The target is an SMI1/KNR4 family protein from Ruminococcus, and the binder is an 85-residue minibinder.

Target sequence: MFIPEIPNNSLTDEITQIVELSKKLEDEGYYFDYDPPATEEELSSWEKEHSITIPESIKDWLRFSGYSNICNELAIIKGVKAFKIDCELVPDEMVIIGEVIGDGQFIGFSKENGEIMWEDHGEVTRLKSFDIFLKDTVIRMLQDS

Starting binder sequence: MKELTRRQIGQKAFLEELLSRLQKAKNEKEKNITLKTLDLPLKFHFPGNEAADDLRRKIKAVIKENSQEGLEEVKKSLREIIKNI

Predicted complex (target, then binder):
Amino acid sequence: MFIPEIPNNSLTDEITQIVELSKKLEDEGYYFDYDPPATEEELSSWEKEHSITIPESIKDWLRFSGYSNICNELAIIKGVKAFKIDCELVPDEMVIIGEVIGDGQFIGFSKENGEIMWEDHGEVTRLKSFDIFLKDTVIRMLQDS
Amino acid sequence: MKELTRRQIGQKAFLEELLSRLQKAKNEKEKNITLKTLDLPLKFHFPGNEAADDLRRKIKAVIKENSQEGLEEVKKSLREIIKNI
């Protein structure tokens, strides 16, 4: 399994935990795929093309891995080319950047105010930063596997 | 006629896709990847579902024993869960 270098940023603690869990679970036969980091040019080009600002906590994840398949599609954190805008299943303001597979939950951000948005079948939870989603969903599920 | 909720539509689509992958698996590696892909979503997204819990046990047994009979039982259980969504 390729694991990118863990960056020193707002998500360092969460990324470290996820990497440790990934190594443990890979030994048990689960699959993880971490693309190399997104470049600053890729991030800024997407922002300019769409006139949308990506929250820094989401950029901090992408600076670790530019597209992540966590534990056999249990959680997908997309690269910028796969972000979804104007999806009818979620609020109009929501840019979808990932999903929890098998249940149809979406994670993303508001293009209007930069809040992290966690959408679960019509119910939206707004979070201050992406680390809360990582702790309460990804890390929790991997620890409880 | 039963209308499915958005959650049920997503769950059905997921399980149908994985059943299709399992039917098309060409070797033990592809089979085991598909079985592992089913495992944790069955735990976390079908809570309290006895059929899903039983399917997870069958999946674990197939991965360990590589039984063709066990694999057919997994496919049958998966089809039944899909039917009852």

Every structure and every binding effect described here was computed; nothing was measured in the laboratory.

## L to P at position 40

The first variant carried one swap in the starting design, which served as the first reference: L to P at position 40, in the binder's second helix. It was predicted to be damaging, so the starting design remained the reference.

In the reference, L40 lay against the target's Y30, L74 and S145, a largely nonpolar patch suited to a leucine side chain. With proline there, the model could not place the residue reliably, so its new contacts cannot be read. A likely reason for the loss is that proline offers less nonpolar surface than leucine and also restricts the backbone of the helix.

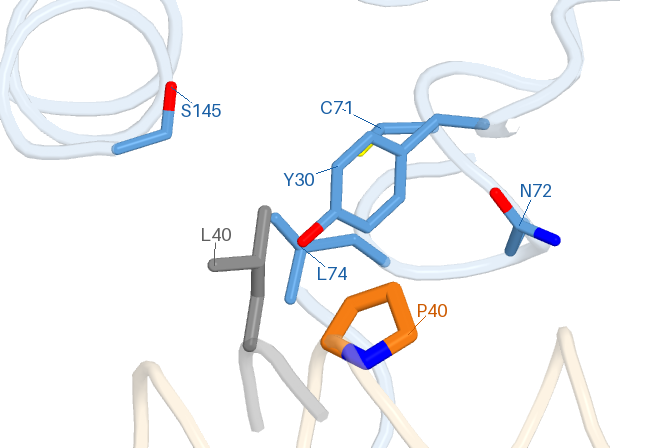
Close-up of L to P at position 40, with the old side chain in gray, the new one in orange and the target's Y30, C71, N72, L74 and S145 in blue. In every panel, a dashed line is a polar contact in that particular model; the text follows the consensus of the predictions, so the two can differ.

## H to V at position 45

Next came H to V at position 45, at the far end of the contacting stretch of helix 2. This swap was predicted to be tolerated, with no real change in the modelled interaction, and the reference was kept.

The histidine side chain had hydrogen-bonded to the backbone of the target's I101 and rested on G102 and D103. Valine kept only the contact with D103. Elsewhere, the binder's K36 gained a hydrogen bond to the backbone of G29, F14 exchanged I101 for D103, and R7 lost its contacts with D103, including a salt bridge. Valine cannot hydrogen-bond through its side chain, yet the prediction barely moved, which suggests that the histidine's bond contributed little or that its loss was offset elsewhere.

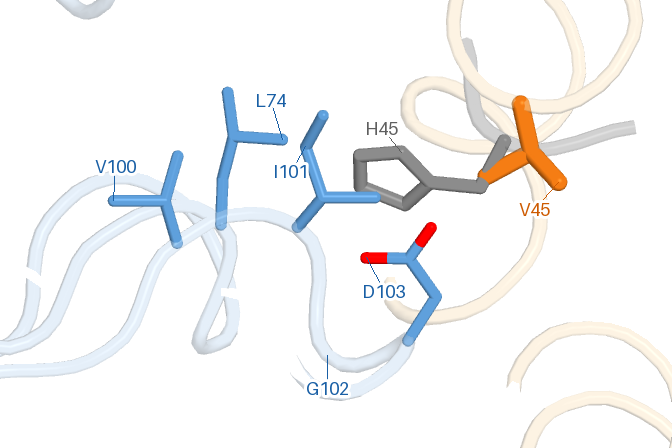
Close-up of H to V at position 45, with the target's L74, V100, I101, G102 and D103.

## R to Q at position 7

The swap here was R to Q at position 7, in the binder's first helix. The modelled interaction got weaker, and the starting design stayed in place as the reference.

R7 had sat beside the target's D103 and H121 and formed salt bridges with two acidic residues, D103 and D120. The model gave no dependable position for the glutamine, so what it touched, if anything, is uncertain. Glutamine is polar but uncharged, and the probable cost was the loss of a positive charge facing two negative ones.

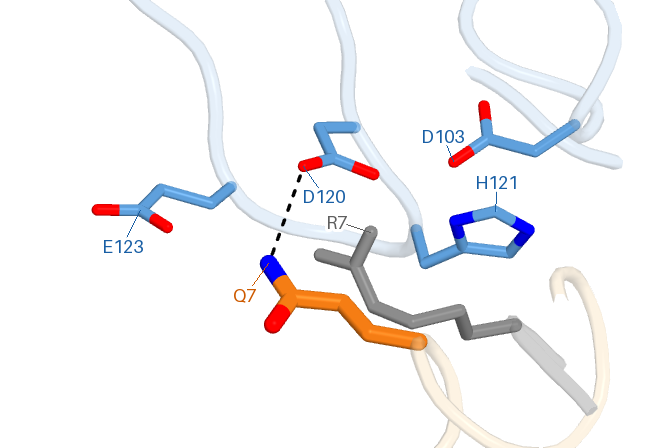
Close-up of R to Q at position 7, with the target's D103, D120, H121 and E123.

## I to Y at position 33

In this variant the swap was I to Y at position 33, near the start of the contacting part of helix 2. It was predicted to be advantageous, and the design carrying Y33 became the new reference.

I33 had made only marginal contact with the target's N72. Tyrosine reached much more: it lay against Y31, N72 and E73, its side chain hydrogen-bonded to N69 and E73, and its backbone hydrogen-bonded to N72. The binder's K36 also came into contact with N72, while R7 no longer rested on D103, though its salt bridges remained. The improvement probably reflects a side chain that is both aromatic and able to hydrogen-bond, placed among polar neighbors that isoleucine could not engage in that way.

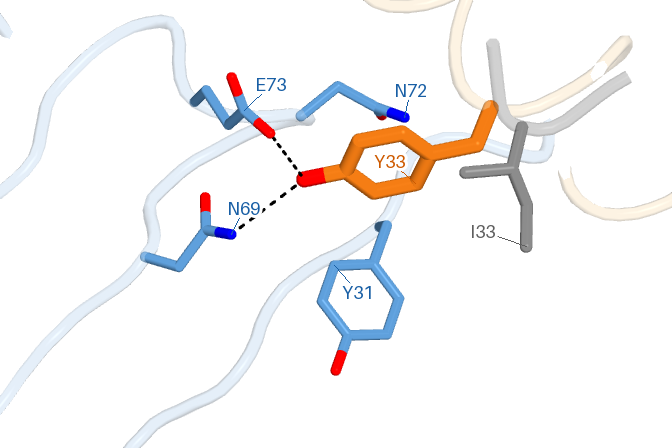
Close-up of I to Y at position 33, with the target's Y31, N69, N72 and E73.

## Q to H at position 11

With Y33 in place, the following variant had Q to H at position 11, one helical turn along from R7 in helix 1. The effect was predicted to be neutral, and the reference did not change.

Q11 had been at the edge of the interface, only just within reach of the target's G102. Histidine formed a hydrogen bond to D103. That looks favorable on paper, but the contacts do not explain why it brought no predicted gain.

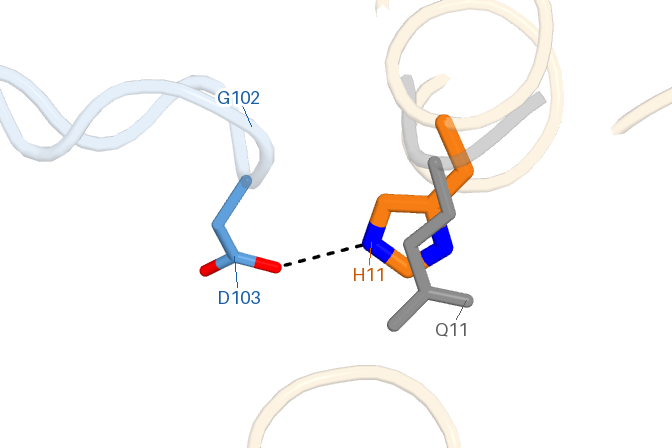
Close-up of Q to H at position 11, with the target's G102 and D103.

## Y to H at position 33

Position 33 was then revisited with a swap of Y to H. This variant was predicted to bind more weakly than the reference, which therefore kept its tyrosine.

Histidine stayed against the target's Y31, and the backbone hydrogen bond to N72 survived. Its side chain also hydrogen-bonded to N72, but the tyrosine's hydrogen bonds to N69 and E73 were gone, as was its packing against N72 and E73. K36 of the binder lost its contact with N72 as well. Histidine is aromatic and polar too, but smaller than tyrosine, and its shorter reach may be why it engaged fewer of these residues.

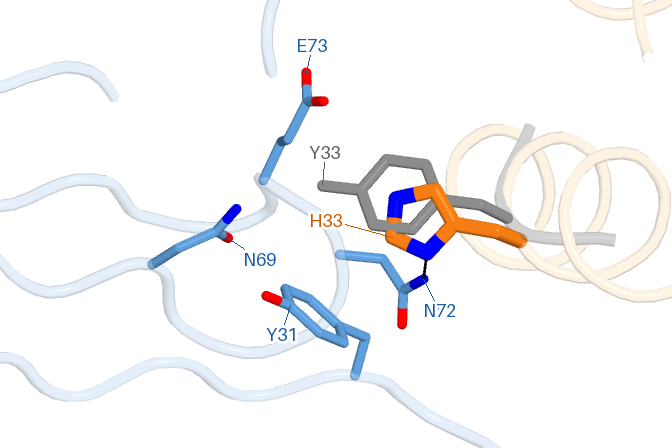
Close-up of Y to H at position 33, with the target's Y31, N69, N72 and E73.

## R to I at position 7

Another variant at position 7 replaced R with I. The swap was predicted to be damaging, and R7 was retained in the reference.

At this stage R7 formed salt bridges with the target's D103 and D120 and rested against H121. Isoleucine held on to H121 but lost both salt bridges; away from the swap, the binder's K36 lost its contact with N72. The simplest inference is that a nonpolar side chain cannot make up for a positive charge next to two aspartates.

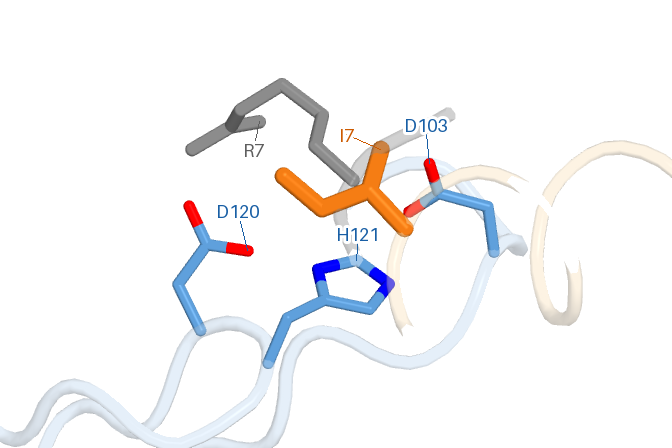
Close-up of R to I at position 7, with the target's D103, D120 and H121.

## K to R at position 36

This variant made a conservative swap in helix 2, K to R at position 36. The modelled interaction got stronger, and R36 joined Y33 in the new reference.

The lysine side chain had hydrogen-bonded to the backbone of the target's E28 while lying against G29, Y30 and N72. Arginine kept that hydrogen bond and added a second, to the backbone of G29. It stayed against G29 and Y30 but gave up N72. Both side chains are positively charged, so the gain more likely came from arginine's greater capacity for hydrogen bonding.

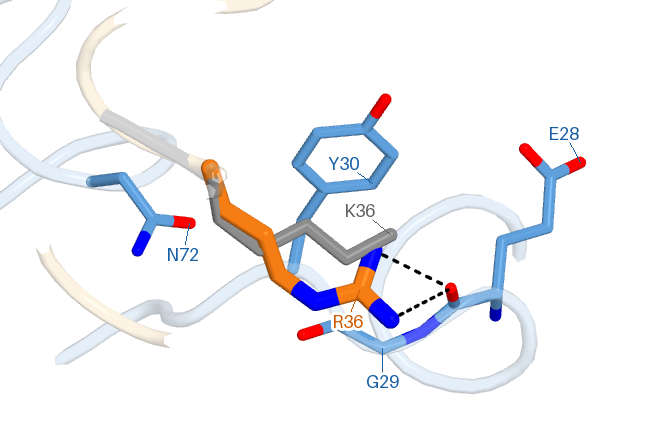
Close-up of K to R at position 36, with the target's E28, G29, Y30 and N72.

## T to L at position 37

The neighboring residue was changed next, with T to L at position 37. This swap was predicted to be severely damaging, and the reference kept its threonine.

T37 had rested against the target's E73. Leucine touched both N72 and E73, so the position itself lost no contact. Changes appeared further away: D39 lost its hydrogen bond to Y30, and P41 came off L74. Meanwhile R7 gained a salt bridge with E123, and H45 a hydrogen bond to D103. One plausible reason for the large drop is that leucine puts a bulkier, nonpolar side chain against a polar and an acidic residue, though the contacts alone do not account for its size.

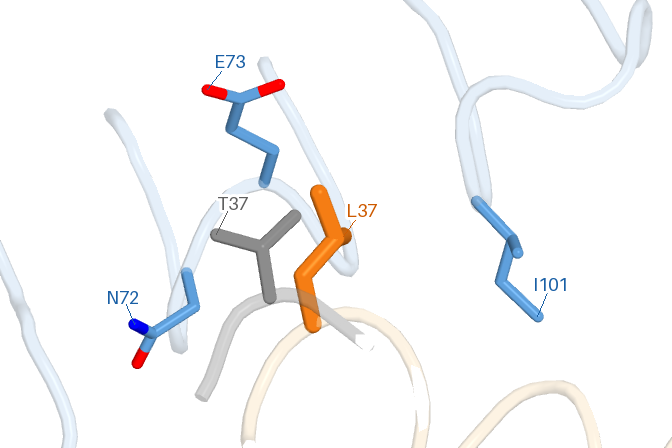
Close-up of T to L at position 37, with the target's N72, E73 and I101.

## K to E at position 29

Here the swap was K to E at position 29, at the beginning of helix 2. It was predicted to be tolerated, leaving the modelled interaction about where it was, and the reference was unchanged.

Neither lysine nor glutamate made a steady contact with the target. The one recorded difference was a new hydrogen bond from the binder's H45 to D103, well away from the swap. Reversing the charge here probably mattered little because the side chain sits clear of the target.

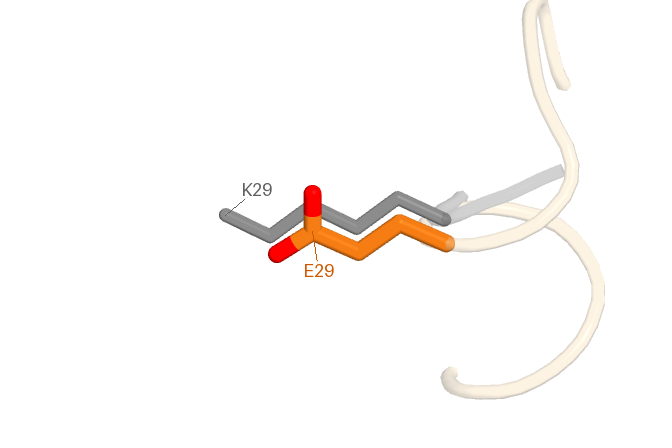
Close-up of K to E at position 29, where no target residue is close enough to be drawn.

## F to N at position 44

Further along helix 2, this variant had F to N at position 44. The modelled interaction became weaker, and F44 stayed in the reference.

The phenylalanine had lain against the target's M141 and D144. Asparagine still touched M141 and hydrogen-bonded to its backbone, but lost D144. The new hydrogen bond evidently did not compensate in the prediction, perhaps because asparagine is smaller and more polar and so covers less of the nonpolar M141.

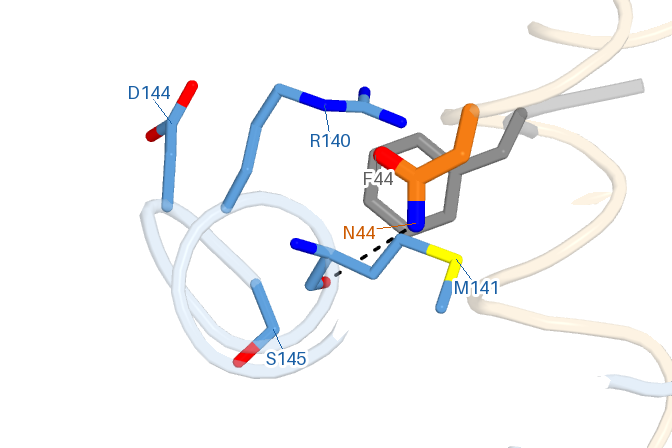
Close-up of F to N at position 44, with the target's R140, M141, D144 and S145.

## R to E at position 36

Position 36 was then given the opposite charge, in a swap of R to E. The variant was predicted to bind far more weakly, and R36 remained in the reference.

Both of arginine's hydrogen bonds, to the backbones of the target's E28 and G29, disappeared, along with its packing on G29 and Y30. Glutamate made only glancing contact with G29 and N72, and the binder's Y33 lost its packing on N72. Glutamate is negatively charged, and repulsion from the nearby acidic E28 may have added to the loss of those bonds.

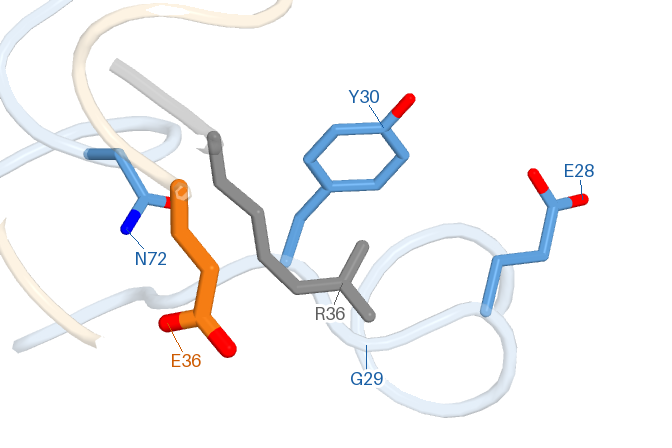
Close-up of R to E at position 36, with the target's E28, G29, Y30 and N72.

## R to H at position 36

The same position was also tried with R to H. This swap was predicted to be tolerated, with the modelled interaction essentially level with that of the reference, which kept its arginine.

Histidine preserved the hydrogen bond to the backbone of the target's G29 and the packing on G29 and Y30, losing only the bond to the backbone of E28. Elsewhere, the binder's H45 gained a hydrogen bond to D103. Histidine can still hydrogen-bond and carries no negative charge, which may be why it fared so differently from glutamate.

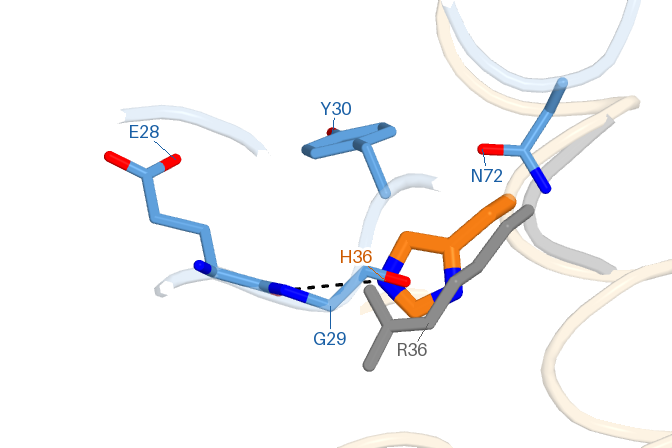
Close-up of R to H at position 36, with the target's E28, G29, Y30 and N72.

## P to F at position 41

In this variant the swap was P to F at position 41, in the midst of the helix 2 contacts. It was predicted to be strongly advantageous, and F41 was carried forward in the new reference with Y33 and R36.

P41 had touched only the target's L74. Phenylalanine turned to a different surface, lying against I101, G102 and D103. Around it, the binder's F44 picked up L74, L40 exchanged S145 for C71, and R6 gained a hydrogen bond to the backbone of L89, while D39 lost its hydrogen bond to Y30. The likeliest source of the gain is the larger, aromatic side chain, which covers more of the target than proline did.

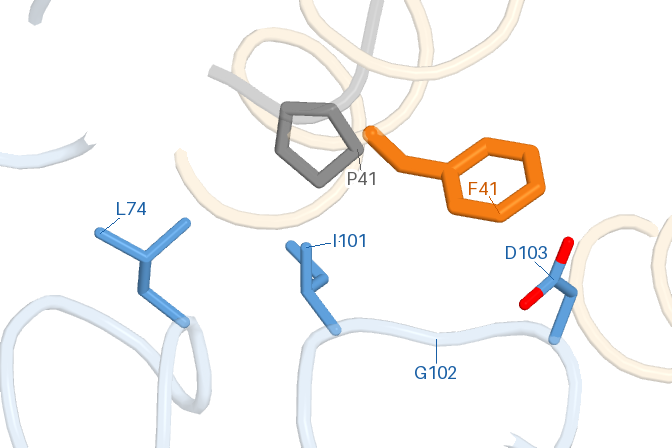
Close-up of P to F at position 41, with the target's L74, I101, G102 and D103.

## E to I at position 3

The next swap was E to I at position 3, in the loop ahead of helix 1. The prediction showed no meaningful change, and the reference stood.

Neither side chain made a steady contact with the target, and no contact changed elsewhere. Trading an acidic residue for a nonpolar one probably had so little effect because the position lies outside the interface.

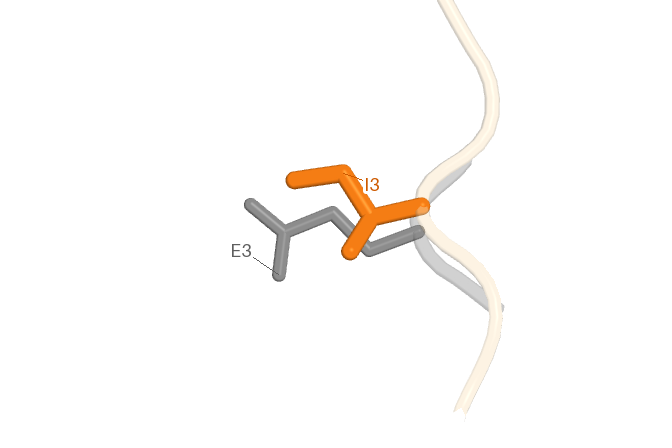
Close-up of E to I at position 3, where no target residue is close enough to be drawn.

## L to M at position 40

Position 40 came up again, this time with L to M. The swap was predicted to be damaging, and the reference kept L40.

Leucine was now resting against the target's Y30 and C71. Methionine touched those two and also L74 and M141. F14, D39 and K43 of the binder gained contacts too, but R6 lost both its hydrogen bond to the backbone of L89 and its salt bridge with E119, and F44 came away from L74. Local contact therefore does not explain the result; the loss of the charged pairing at R6 may have contributed.

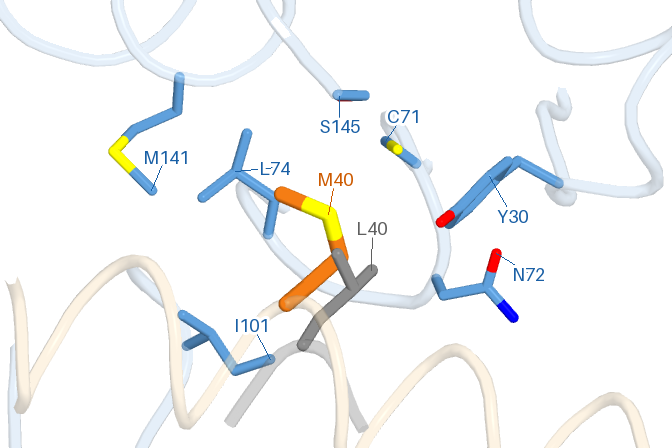
Close-up of L to M at position 40, with the target's Y30, C71, N72, L74, I101, M141 and S145.

## R to W at position 7

A large aromatic residue was then placed in helix 1, with R to W at position 7. The modelled interaction got weaker, and the arginine was kept.

The tryptophan lay against the target's D120 but formed no salt bridge with it or with D103, and the contact with H121 was lost. The neighboring R6 also lost its hydrogen bond to the backbone of L89 and its salt bridge with E119. Tryptophan's bulk brings no positive charge, which is probably what this acidic site lacked.

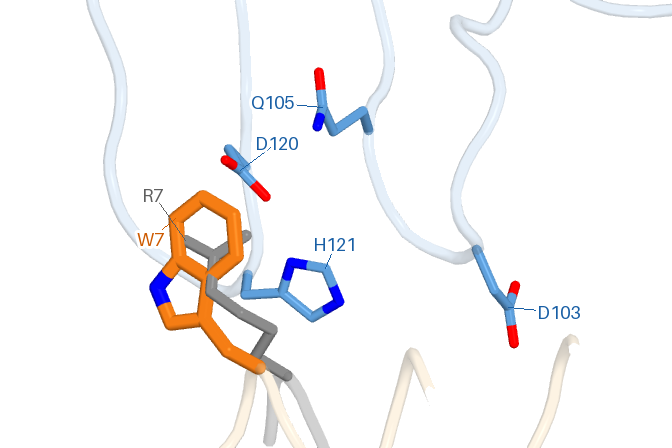
Close-up of R to W at position 7, with the target's D103, Q105, D120 and H121.

## R to Y at position 7

The last variant had R to Y at position 7. It too was predicted to be damaging, so the reference stood unchanged.

Tyrosine kept the contact with the target's H121 but lost the salt bridges with D103 and D120, and no other contact changed. A polar hydroxyl group is apparently a poor substitute for a full positive charge beside these two aspartates.

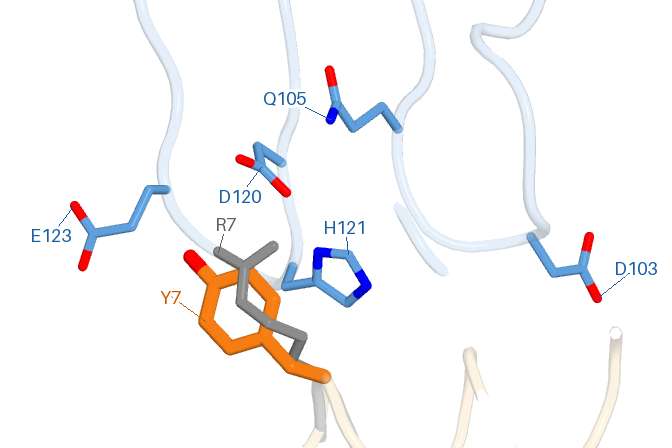
Close-up of R to Y at position 7, with the target's D103, Q105, D120, H121 and E123.

## The final design

The overall best was the reference carrying Y33, R36 and F41, predicted to bind far more strongly than the starting design.

Final binder sequence: MKELTRRQIGQKAFLEELLSRLQKAKNEKEKNYTLRTLDLFLKFHFPGNEAADDLRRKIKAVIKENSQEGLEEVKKSLREIIKNI

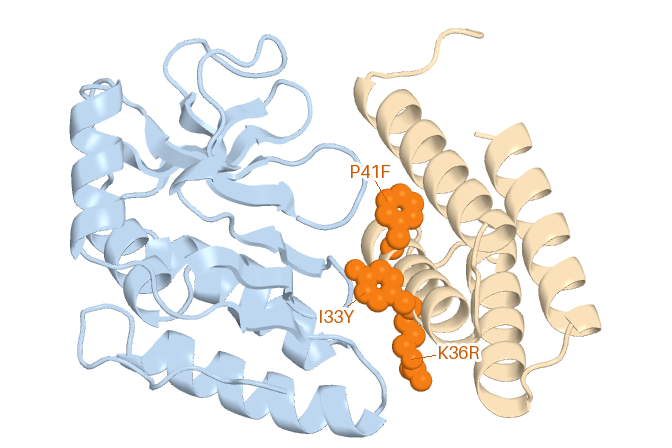
The whole final complex, with the target in pale blue, the binder in pale orange and the side chains that differ from the start shown as orange spheres.

## What this target wants from a binder

The predictions favor a binder with positive charge on helix 1 and a mix of aromatic, nonpolar and hydrogen-bonding side chains along helix 2.

On helix 1, position 7 calls for arginine, facing the target's D103 and D120. Glutamine, isoleucine, tryptophan and tyrosine were all predicted to be worse, and none brings a full positive charge. R6 pairs with E119 in the final model, but it was never varied itself.

On helix 2, position 33 favors tyrosine, which reaches N69, N72 and E73 better than isoleucine or histidine. Position 36 needs a side chain that can hydrogen-bond to the backbone around E28 and G29: arginine was better than lysine, histidine about matched arginine, and an acidic residue should be avoided. Position 41 favors a large aromatic over proline, against I101, G102 and D103. Position 44 also favors an aromatic, phenylalanine over asparagine, beside M141.

Position 40 is best left as leucine, since both proline and methionine were predicted to be damaging, although the contacts do not explain the methionine result. Position 37 favors small, polar threonine over leucine, on the evidence of a single swap.

Positions 11 and 45 tolerated the one change tried at each, despite touching the target, and positions 3 and 29 lie outside the interface. These offer more freedom, but little sign of a predicted gain.